Mutations in a nanobody designed against a Micrococcales acetyltransferase

Target (ribosomal protein N-acetylase): MSLARWSDDDLALLRAGNAPGMTAHLGGPETEAQVLDRHERYLRYWETGEARMFRIVADGDPVGAVGWWSTTWRGADVHETGWFVVPEAQGRGHAAAAVRLVVDDAREHGRFPLLTAFPSADNLASNALCAATGFTVRGTEDIEFRGTHLHVTVWSVDL

Starting nanobody: EVQLLESGGGLVQPGGSLRLSCAASGRTSSISAMGWFRQAPGKGREFVATIYQLSGIAYYGDSVKGRFTISRDNSKNTAYLQMNSLRAEDTAVYYCAAERISGLLGPYAGVEYYWGQGTQVTVSS

Co-folded model of the target and the binder:
Amino acid sequence: MSLARWSDDDLALLRAGNAPGMTAHLGGPETEAQVLDRHERYLRYWETGEARMFRIVADGDPVGAVGWWSTTWRGADVHETGWFVVPEAQGRGHAAAAVRLVVDDAREHGRFPLLTAFPSADNLASNALCAATGFTVRGTEDIEFRGTHLHVTVWSVDL
Amino acid sequence: EVQLLESGGGLVQPGGSLRLSCAASGRTSSISAMGWFRQAPGKGREFVATIYQLSGIAYYGDSVKGRFTISRDNSKNTAYLQMNSLRAEDTAVYYCAAERISGLLGPYAGVEYYWGQGTQVTVSS
């Protein structure tokens, strides 16, 4: 398992990650126009530095995405990570291995002392992954995003 | 949230210049890009320019390349659009836009887009 920089060929990964079953914790899928915009942004971010987005490669096959970017949490500048693995590649430790590599990448390239993740509180797999990869739980928060109520667990790791 | 305040629109003769400003307030520290779109009567919204806040790299729509320049003042959270060599076809309402990267979309780097109210630019002899 390795990480590679997001490239032109990775639009199919975003489409796979946009399936209804993959987006249930987020209030459903994006439109196709939104997916295309996100693909172009992931490509641009390697040039502009706003995020570092990778494809996850297992046995020569692209199986998911992982990356990190900057955001604000409780008035402070922090980094944030997020990931997915396609259903047929889940349960094989790829996401945990990818998150560990992203933590290392954020230590090397990050500008702020904290890396966060905000999985939905009812997303048992993502919360277990945070615990297994060295994140510390900081509590829960209720947020509204695009009219959708989200209840998330706040996780962090020192960089 | 982010609020955008536009200024600088108006009436100008062909060949003239205008400078638009867009000041951002609120949760501005995570704004990744600011930019401009425009909409002429009866047409869809057209991309004009964007500037990325961290790098300062700018992108332009084909119809404005070489005539318009986008710039920023990060200390004021403000983007500027210098519009030179204006033509009748530049007549439109100009909307400031900001892109904020949001991790609230879970496993994906998502974005939220914020829009200003628009400022009218009219190029007329």
């Amino acid at each position: 398992m390795s990480l590679a920089r997001w490239s032109d060929d990775d639009l199919a990964l975003l489409r796979a990650g946009n399936a209804p079953g993959m987006t249930a914790h987020l209030g459903g899928p994006e439109t196709e126009a939104q997916v295309l915009d996100r693909h172009e942004r992931y490509l641009r971010y390697w040039e502009t530095g706003e995020a570092r987005m990778f494809r996850i490669v297992a046995d020569g096959d692209p199986v998911g995405a992982v990356g990190w970017w900057s955001t604000t949490w409780r008035g402070a500048d922090v980094h944030e990570t997020g990931w997915f693995v396609v259903p047929e590649a889940q349960g094989r430790g790829h996401a945990a291995a990818a998150v560990r590599l992203v933590v290392d990448d954020a230590r090397e390239h990050g500008r702020f002392p904290l890396l966060t993740a905000f999985p939905s509180a009812d997303n048992l797999a993502s919360n277990a992954l945070c615990a297994a990869t060295g994140f510390t739980v900081r509590g829960t928060e209720d947020i509204e995003f695009r009219g959708t109520h989200l209840h998330v667990t706040v996780w962090s790791v020192d960089l | 949230e982010v609020q955008l305040l536009e200024s600088g629109g108006g009436l100008v003769q062909p060949g003239g210049s205008l400078r638009l400003s867009c000041a951002a307030s609120g949760r501005t520290s995570s704004i990744s890009a600011m930019g401009w779109f425009r909409q002429a009567p009866g047409k869809g919204r057209e991309f004009v320019a964007t500037i990325y806040q961290l790098s300062g790299i700018a992108y332009y729509g084909d119809s404005v390349k070489g005539r318009f320049t986008i710039s920023r003042d990060n200390s004021k959270n403000t983007a500027y659009l210098q519009m030179n060599s204006l033509r009748a076809e530049d007549t439109a309402v100009y909307y400031c836009a900001a892109e904020r990267i949001s991790g609230l979309l879970g496993p994906y780097a998502g974005v939220e887009y914020y829009w200003g109210q628009g400022t009218q630019v009219t190029v007329s002899s």

In the starting model, the binder's CDR2 lay against target R44, E47, T48 and E50, and CDR1 touched target E50 and D77. CDR3 reached across target Y42 and Y45 to a sheet bearing W69, E80, W83 and F84. All structures and binding outcomes here were computed, and none was measured. Residues are numbered sequentially along each chain, without an antibody numbering scheme.

(1) With S to Y at position 29 (CDR1) and Y to H at position 52 (CDR2), the binder was predicted to fall far short of the starting design. S29 had hydrogen-bonded to target D77, and Y52 had rested on target R44, T48 and E50. The variant could not be placed reliably, and neither mutation could be singled out.

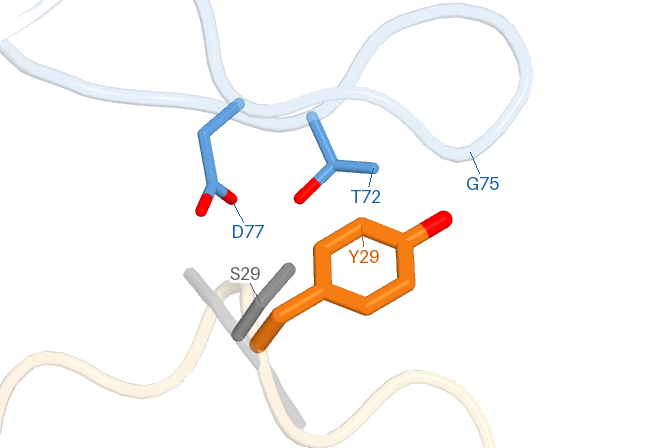
S to Y at position 29, laid onto the earlier pose near target T72, G75 and D77, with the old side chain gray, the new one orange and target residues blue. Dashes in these pictures mark polar contacts in a single prediction; only those that persist from model to model count as bonds in the text.

(2) With the starting design as the baseline, Y to V at position 52 sharply lowered predicted affinity. Again no dependable binding geometry emerged. Valine was probably too short to cover target R44, T48 and E50 as the ring had.

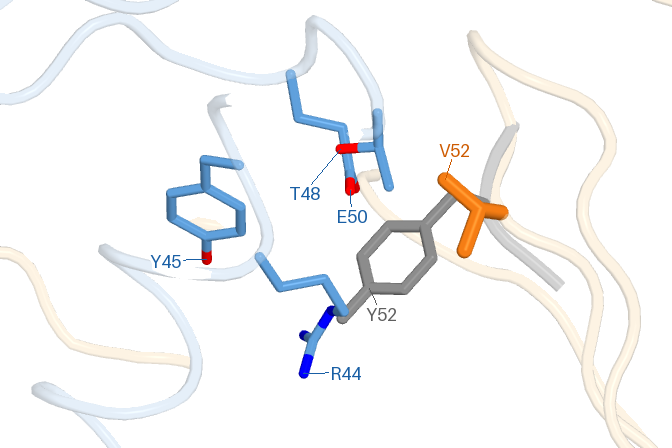
Y to V at position 52, with target R44, Y45, T48 and E50.

(3) For the variant with S to R at position 102 (CDR3), the computed strength of binding grew. Serine had only grazed target E80, whereas arginine hydrogen-bonded to both the side chain and backbone of target T72. Its reach and multiple donors likely suited this polar strand, and CDR1 also gained contacts nearby. This became the best design so far.

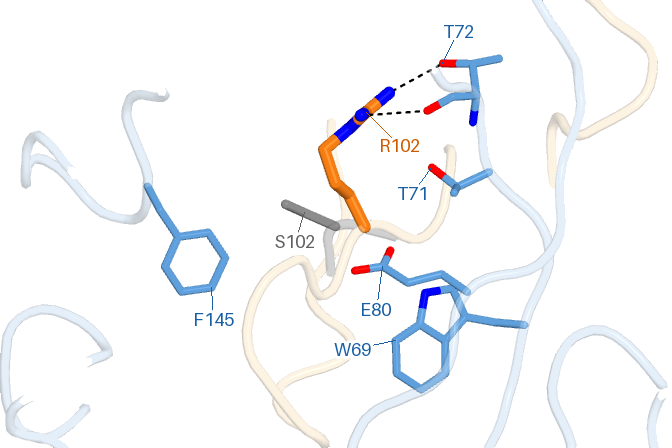
S to R at position 102, with target W69, T71, T72, E80 and F145.

(4) Together, S to G at position 32 (CDR1) and Y to F at position 52 were expected to weaken the complex greatly. S32 had touched target E50, and Y52, in the best design so far, also hydrogen-bonded to target R44. No trustworthy model resulted. Phenylalanine lacks the hydroxyl, but the added flexibility of glycine could equally have been responsible.

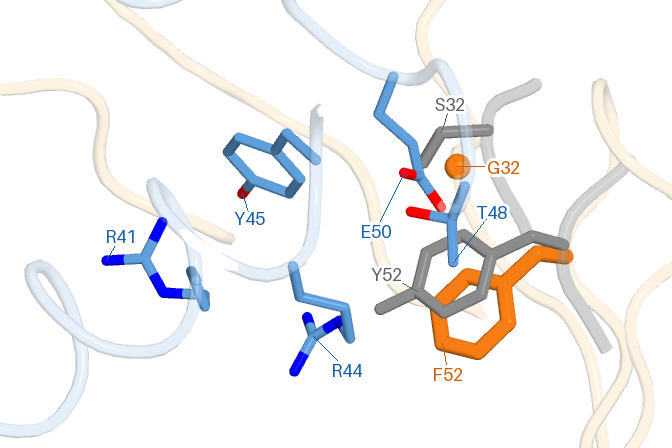
Y to F at position 52 and S to G at position 32, with target R41, R44, Y45, T48 and E50.

(5) With Y to G at position 52, the modelled binder greatly underperformed the best design so far. Glycine kept only a faint contact with target E50. The binder shifted and CDR1 lost several contacts, suggesting that the tyrosine helped set the whole orientation.

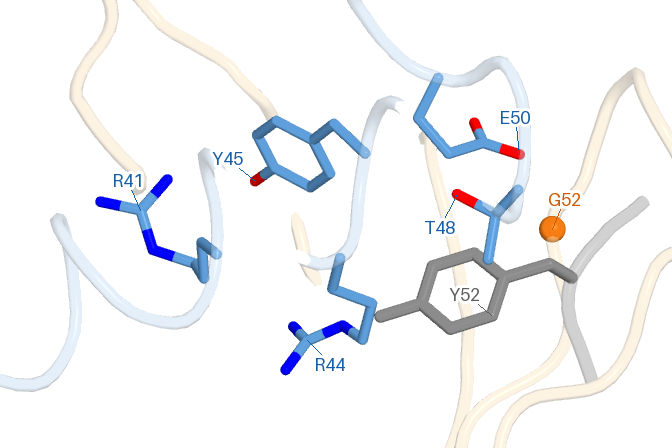
Y to G at position 52, with target R41, R44, Y45, T48 and E50.

(6) Against the best design so far, L to F at position 104 and P to G at position 107, both in CDR3, raised predicted affinity. F104 kept leucine's hydrophobic partners, target F118, I143 and F145, but lost a backbone hydrogen bond to target E80. G107 gave up proline's packing on target G82, W83 and F84 and bonded backbone to backbone with W83. A larger hydrophobic surface or glycine's free amide may have helped. Both mutations were carried forward.

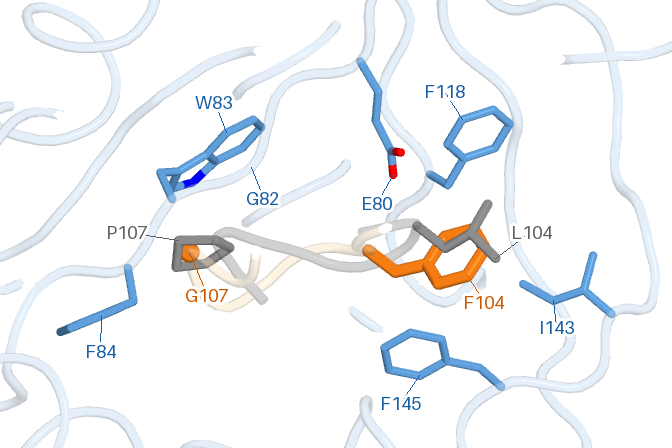
P to G at position 107 and L to F at position 104, with target E80, G82, W83, F84, F118, I143 and F145.

(7) For A to F at position 109 (CDR3), the computed strength of binding shrank. Alanine had fitted against target Y42, M53 and W69. The ring kept these partners and added target Y45 and A51, but CDR1 lost contacts. The extra bulk may have altered how the binder was seated.

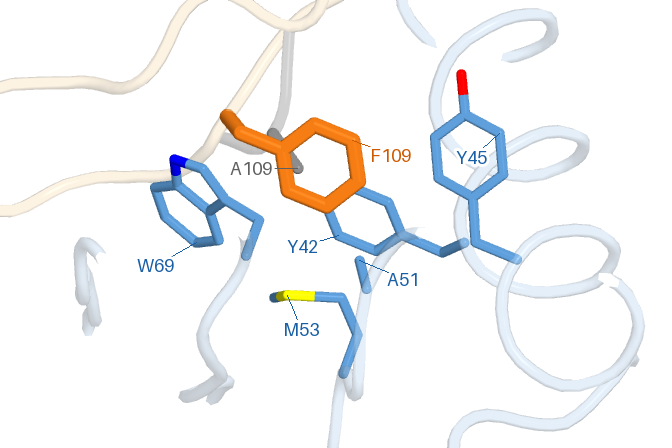
A to F at position 109, with target Y42, Y45, A51, M53 and W69.

(8) R to Q at position 27 (CDR1) with G to A at position 106 (CDR3) was expected to leave the complex about as stable. Q27 still lay on target T72 and G75, without arginine's hydrogen bond to the G75 backbone. A106 leaned on target W83 in place of glycine's backbone bond to it. Neither mutation was kept.

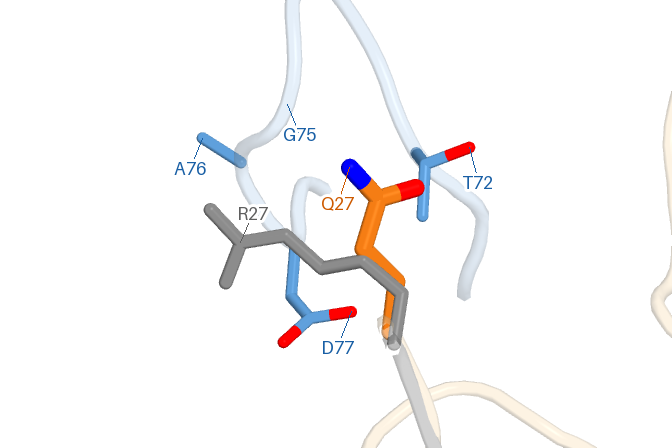
R to Q at position 27, with target T72, G75, A76 and D77.

(9) With L to S at position 105 and Y to T at position 108, both in CDR3, the binder was predicted to outbind the best design so far. Leucine had rested on target W83 and P119, whereas serine hydrogen-bonded to the backbones of target H25 and S120 and touched L150. Tyrosine had lain against target E30, R38, F145 and R146. Threonine instead nestled among target M53, A65, W83 and F84, with hydrogen bonds to Y42 and, through its backbone, R38. The two small hydroxyl-bearing residues may have let the loop settle more closely, although their contributions were not separated. Both were carried forward.

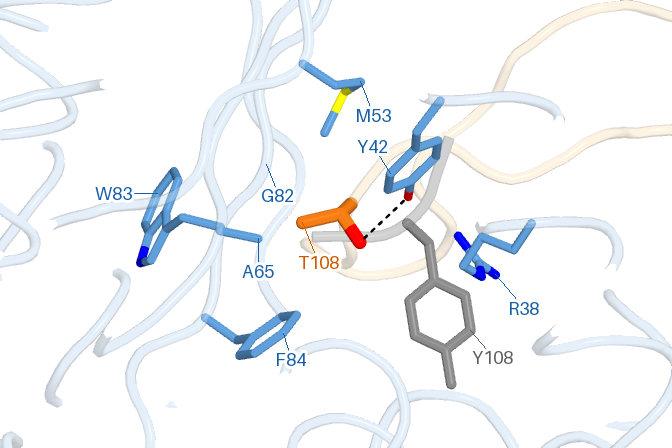
Y to T at position 108, with target R38, Y42, M53, A65, G82, W83 and F84.

(10) Relative to that new best design, Y to M at position 52 lowered predicted affinity. Methionine still covered target T48 and E50 but no longer reached R44. A flexible chain seemed to replace the broad ring only in part.

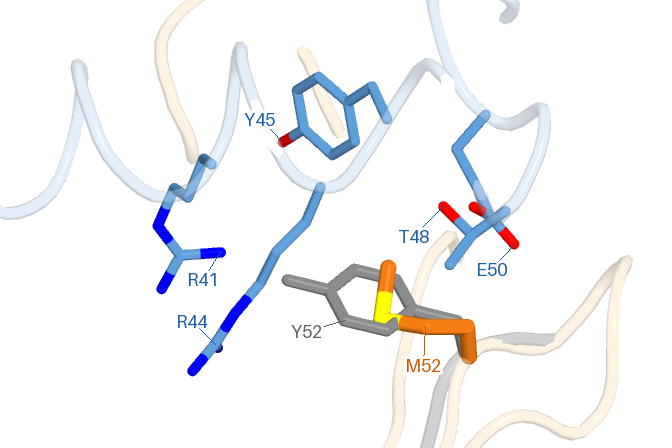
Y to M at position 52, with target R41, R44, Y45, T48 and E50.

(11) For T to R at position 108, modelled binding became much weaker. Arginine lost threonine's hydrogen bond to target Y42 and its contacts with target M53, A65 and W83, reaching instead to target L26 and the G17 backbone. The largely nonpolar pocket probably could not house a long, charged side chain.

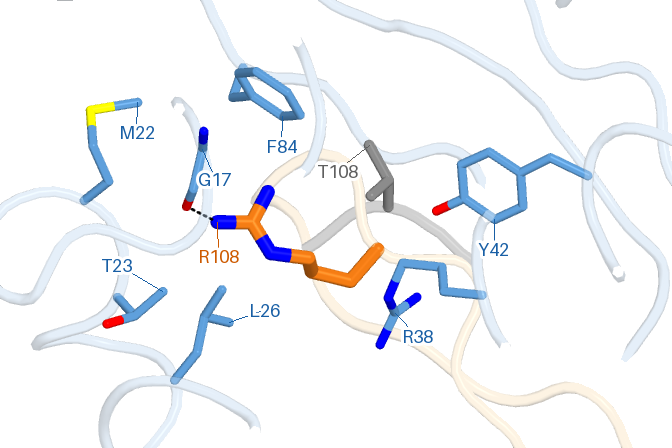
T to R at position 108, with target G17, M22, T23, L26, R38, Y42 and F84.

(12) S to T at position 32 was expected to weaken the complex. Both residues touched target E50, so the local contact offered no explanation. Binder S29 and S30, however, lost contacts with target D77 and T71, respectively, perhaps because the added methyl disturbed CDR1.

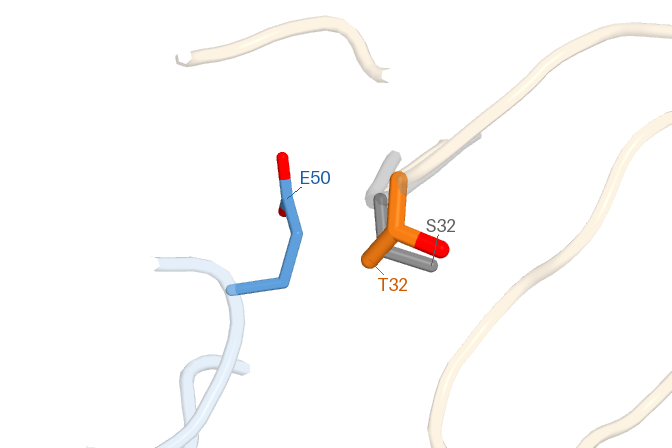
S to T at position 32, with target E50.

(13) With G to E at position 106, the binder was predicted to trail the best design so far by a wide margin. Glycine's backbone bond, by then to target F118, gave way to contacts with target P119 and the S120 backbone, and the binder shifted. Since alanine had been tolerated in an earlier pairing, glutamate's length or charge was the likely difficulty.

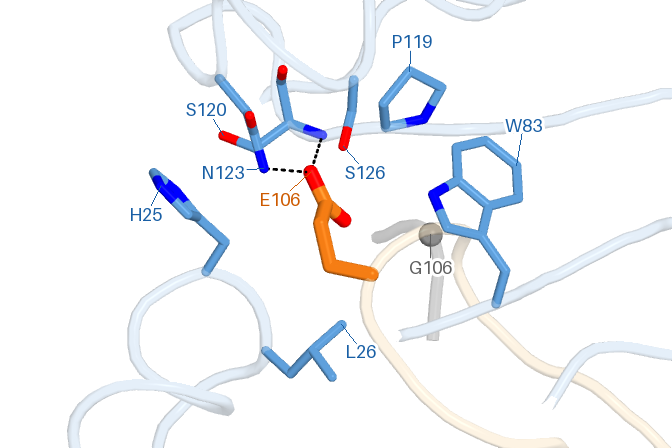
G to E at position 106, with target H25, L26, W83, P119, S120, N123 and S126.

(14) With the best design so far as the baseline, L to I at position 54 (CDR2) and G to K at position 103 (CDR3) reduced computed affinity. Isoleucine preserved leucine's contacts with target E50 and R111. Lysine lost glycine's backbone hydrogen bond to target E80 and merely brushed its surroundings, forming no salt bridge. This made position 103 the likelier, though unproven, cause.

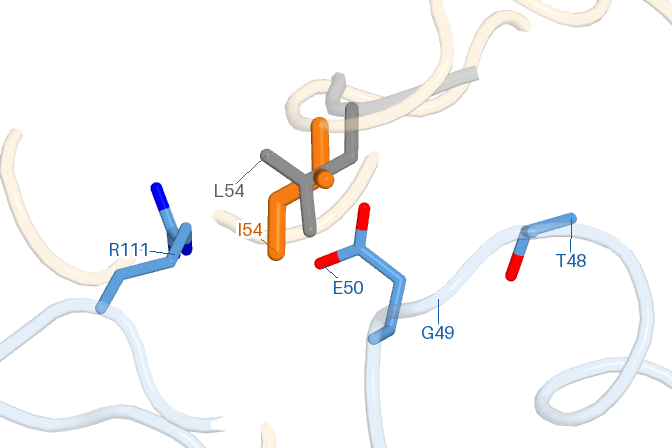
L to I at position 54, with target T48, G49, E50 and R111.

(15) For E to Y at position 99 with G to N at position 103, both in CDR3, the predicted strength of binding fell steeply. Tyrosine could not reproduce glutamate's salt bridge to target R41, and asparagine lost the backbone bond to target E80. Both new residues made only marginal contact, and either loss could have mattered.

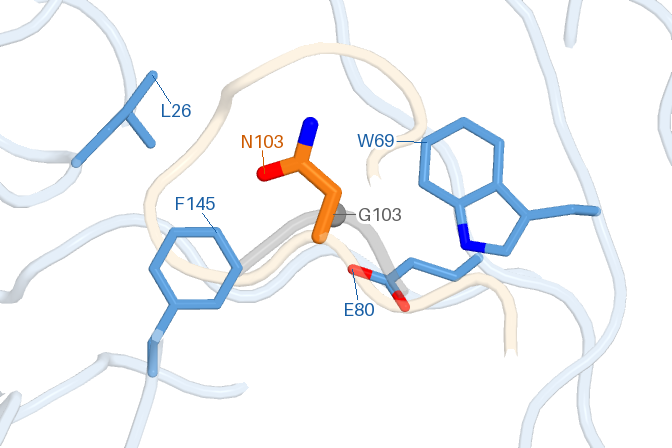
G to N at position 103, with target L26, W69, E80 and F145.

(16) R to G at position 102 with F to L at position 104 was expected to loosen the complex. Glycine forfeited arginine's hydrogen bonds to target T71 and T72, while position 104 moved from target F145 to L26 and L150. The result agreed with a useful role for arginine, without isolating it.

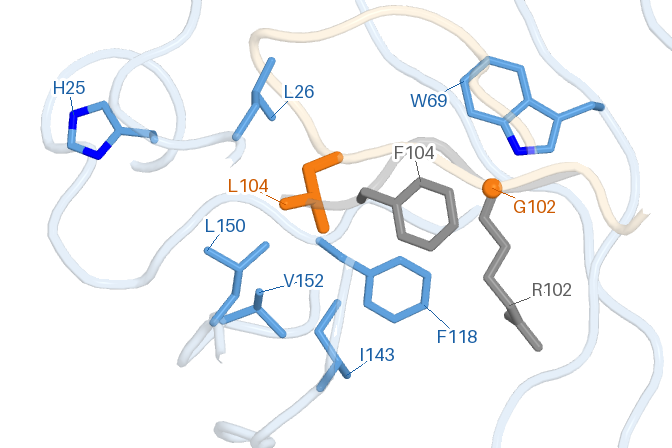
F to L at position 104 and R to G at position 102, with target H25, L26, W69, F118, I143, L150 and V152.

(17) With L to F at position 54, the modelled binder underperformed the best design so far. The backbone bond to target E50 and the contact with R111 survived, but the ring lay on target G49 instead of E50. Binder S30 and I101 also lost hydrogen bonds to target T71, suggesting that the larger residue nudged neighboring loops.

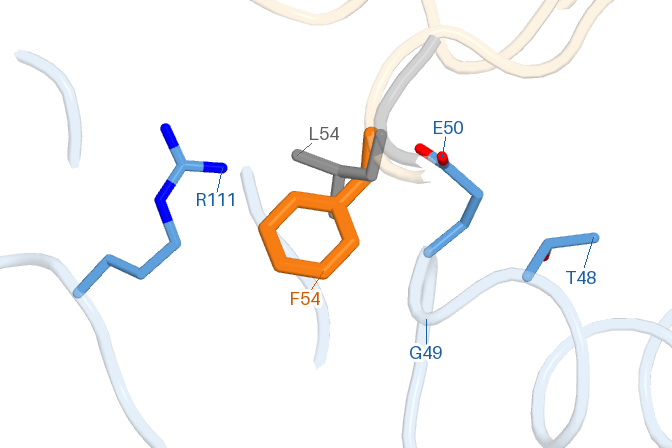
L to F at position 54, with target T48, G49, E50 and R111.

The best design overall was variant 9, which carried R102, F104, S105, G107 and T108. It was predicted to bind far better than the starting design, with a confidently modelled interface.

Final nanobody: EVQLLESGGGLVQPGGSLRLSCAASGRTSSISAMGWFRQAPGKGREFVATIYQLSGIAYYGDSVKGRFTISRDNSKNTAYLQMNSLRAEDTAVYYCAAERIRGFSGGTAGVEYYWGQGTQVTVSS

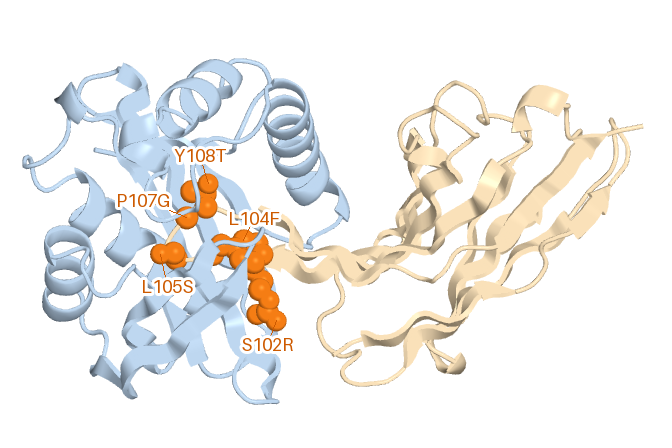
The final complex, with the target pale blue, the binder pale orange and side chains that differ from the start as orange spheres.

Against this target, the predictions favored tyrosine at binder position 52, spanning target R44, T48 and E50, with leucine at 54 and serine at 32 beside E50. In CDR3, they favored arginine at 102 for hydrogen bonds to target T71 and T72, and compact residues at 108 and 109: threonine in the pocket of target M53, A65, W83 and F84, and alanine against Y42 and W69. Paired mutations gave less direct support for glutamate at 99 opposite target R41, glycine at 103 and 107, phenylalanine at 104 against target F145, and serine at 105 for bonds to the target backbone. The predictions disfavored replacing Y52, enlarging positions 32, 54 or 109, and placing long, charged side chains at 106 or 108.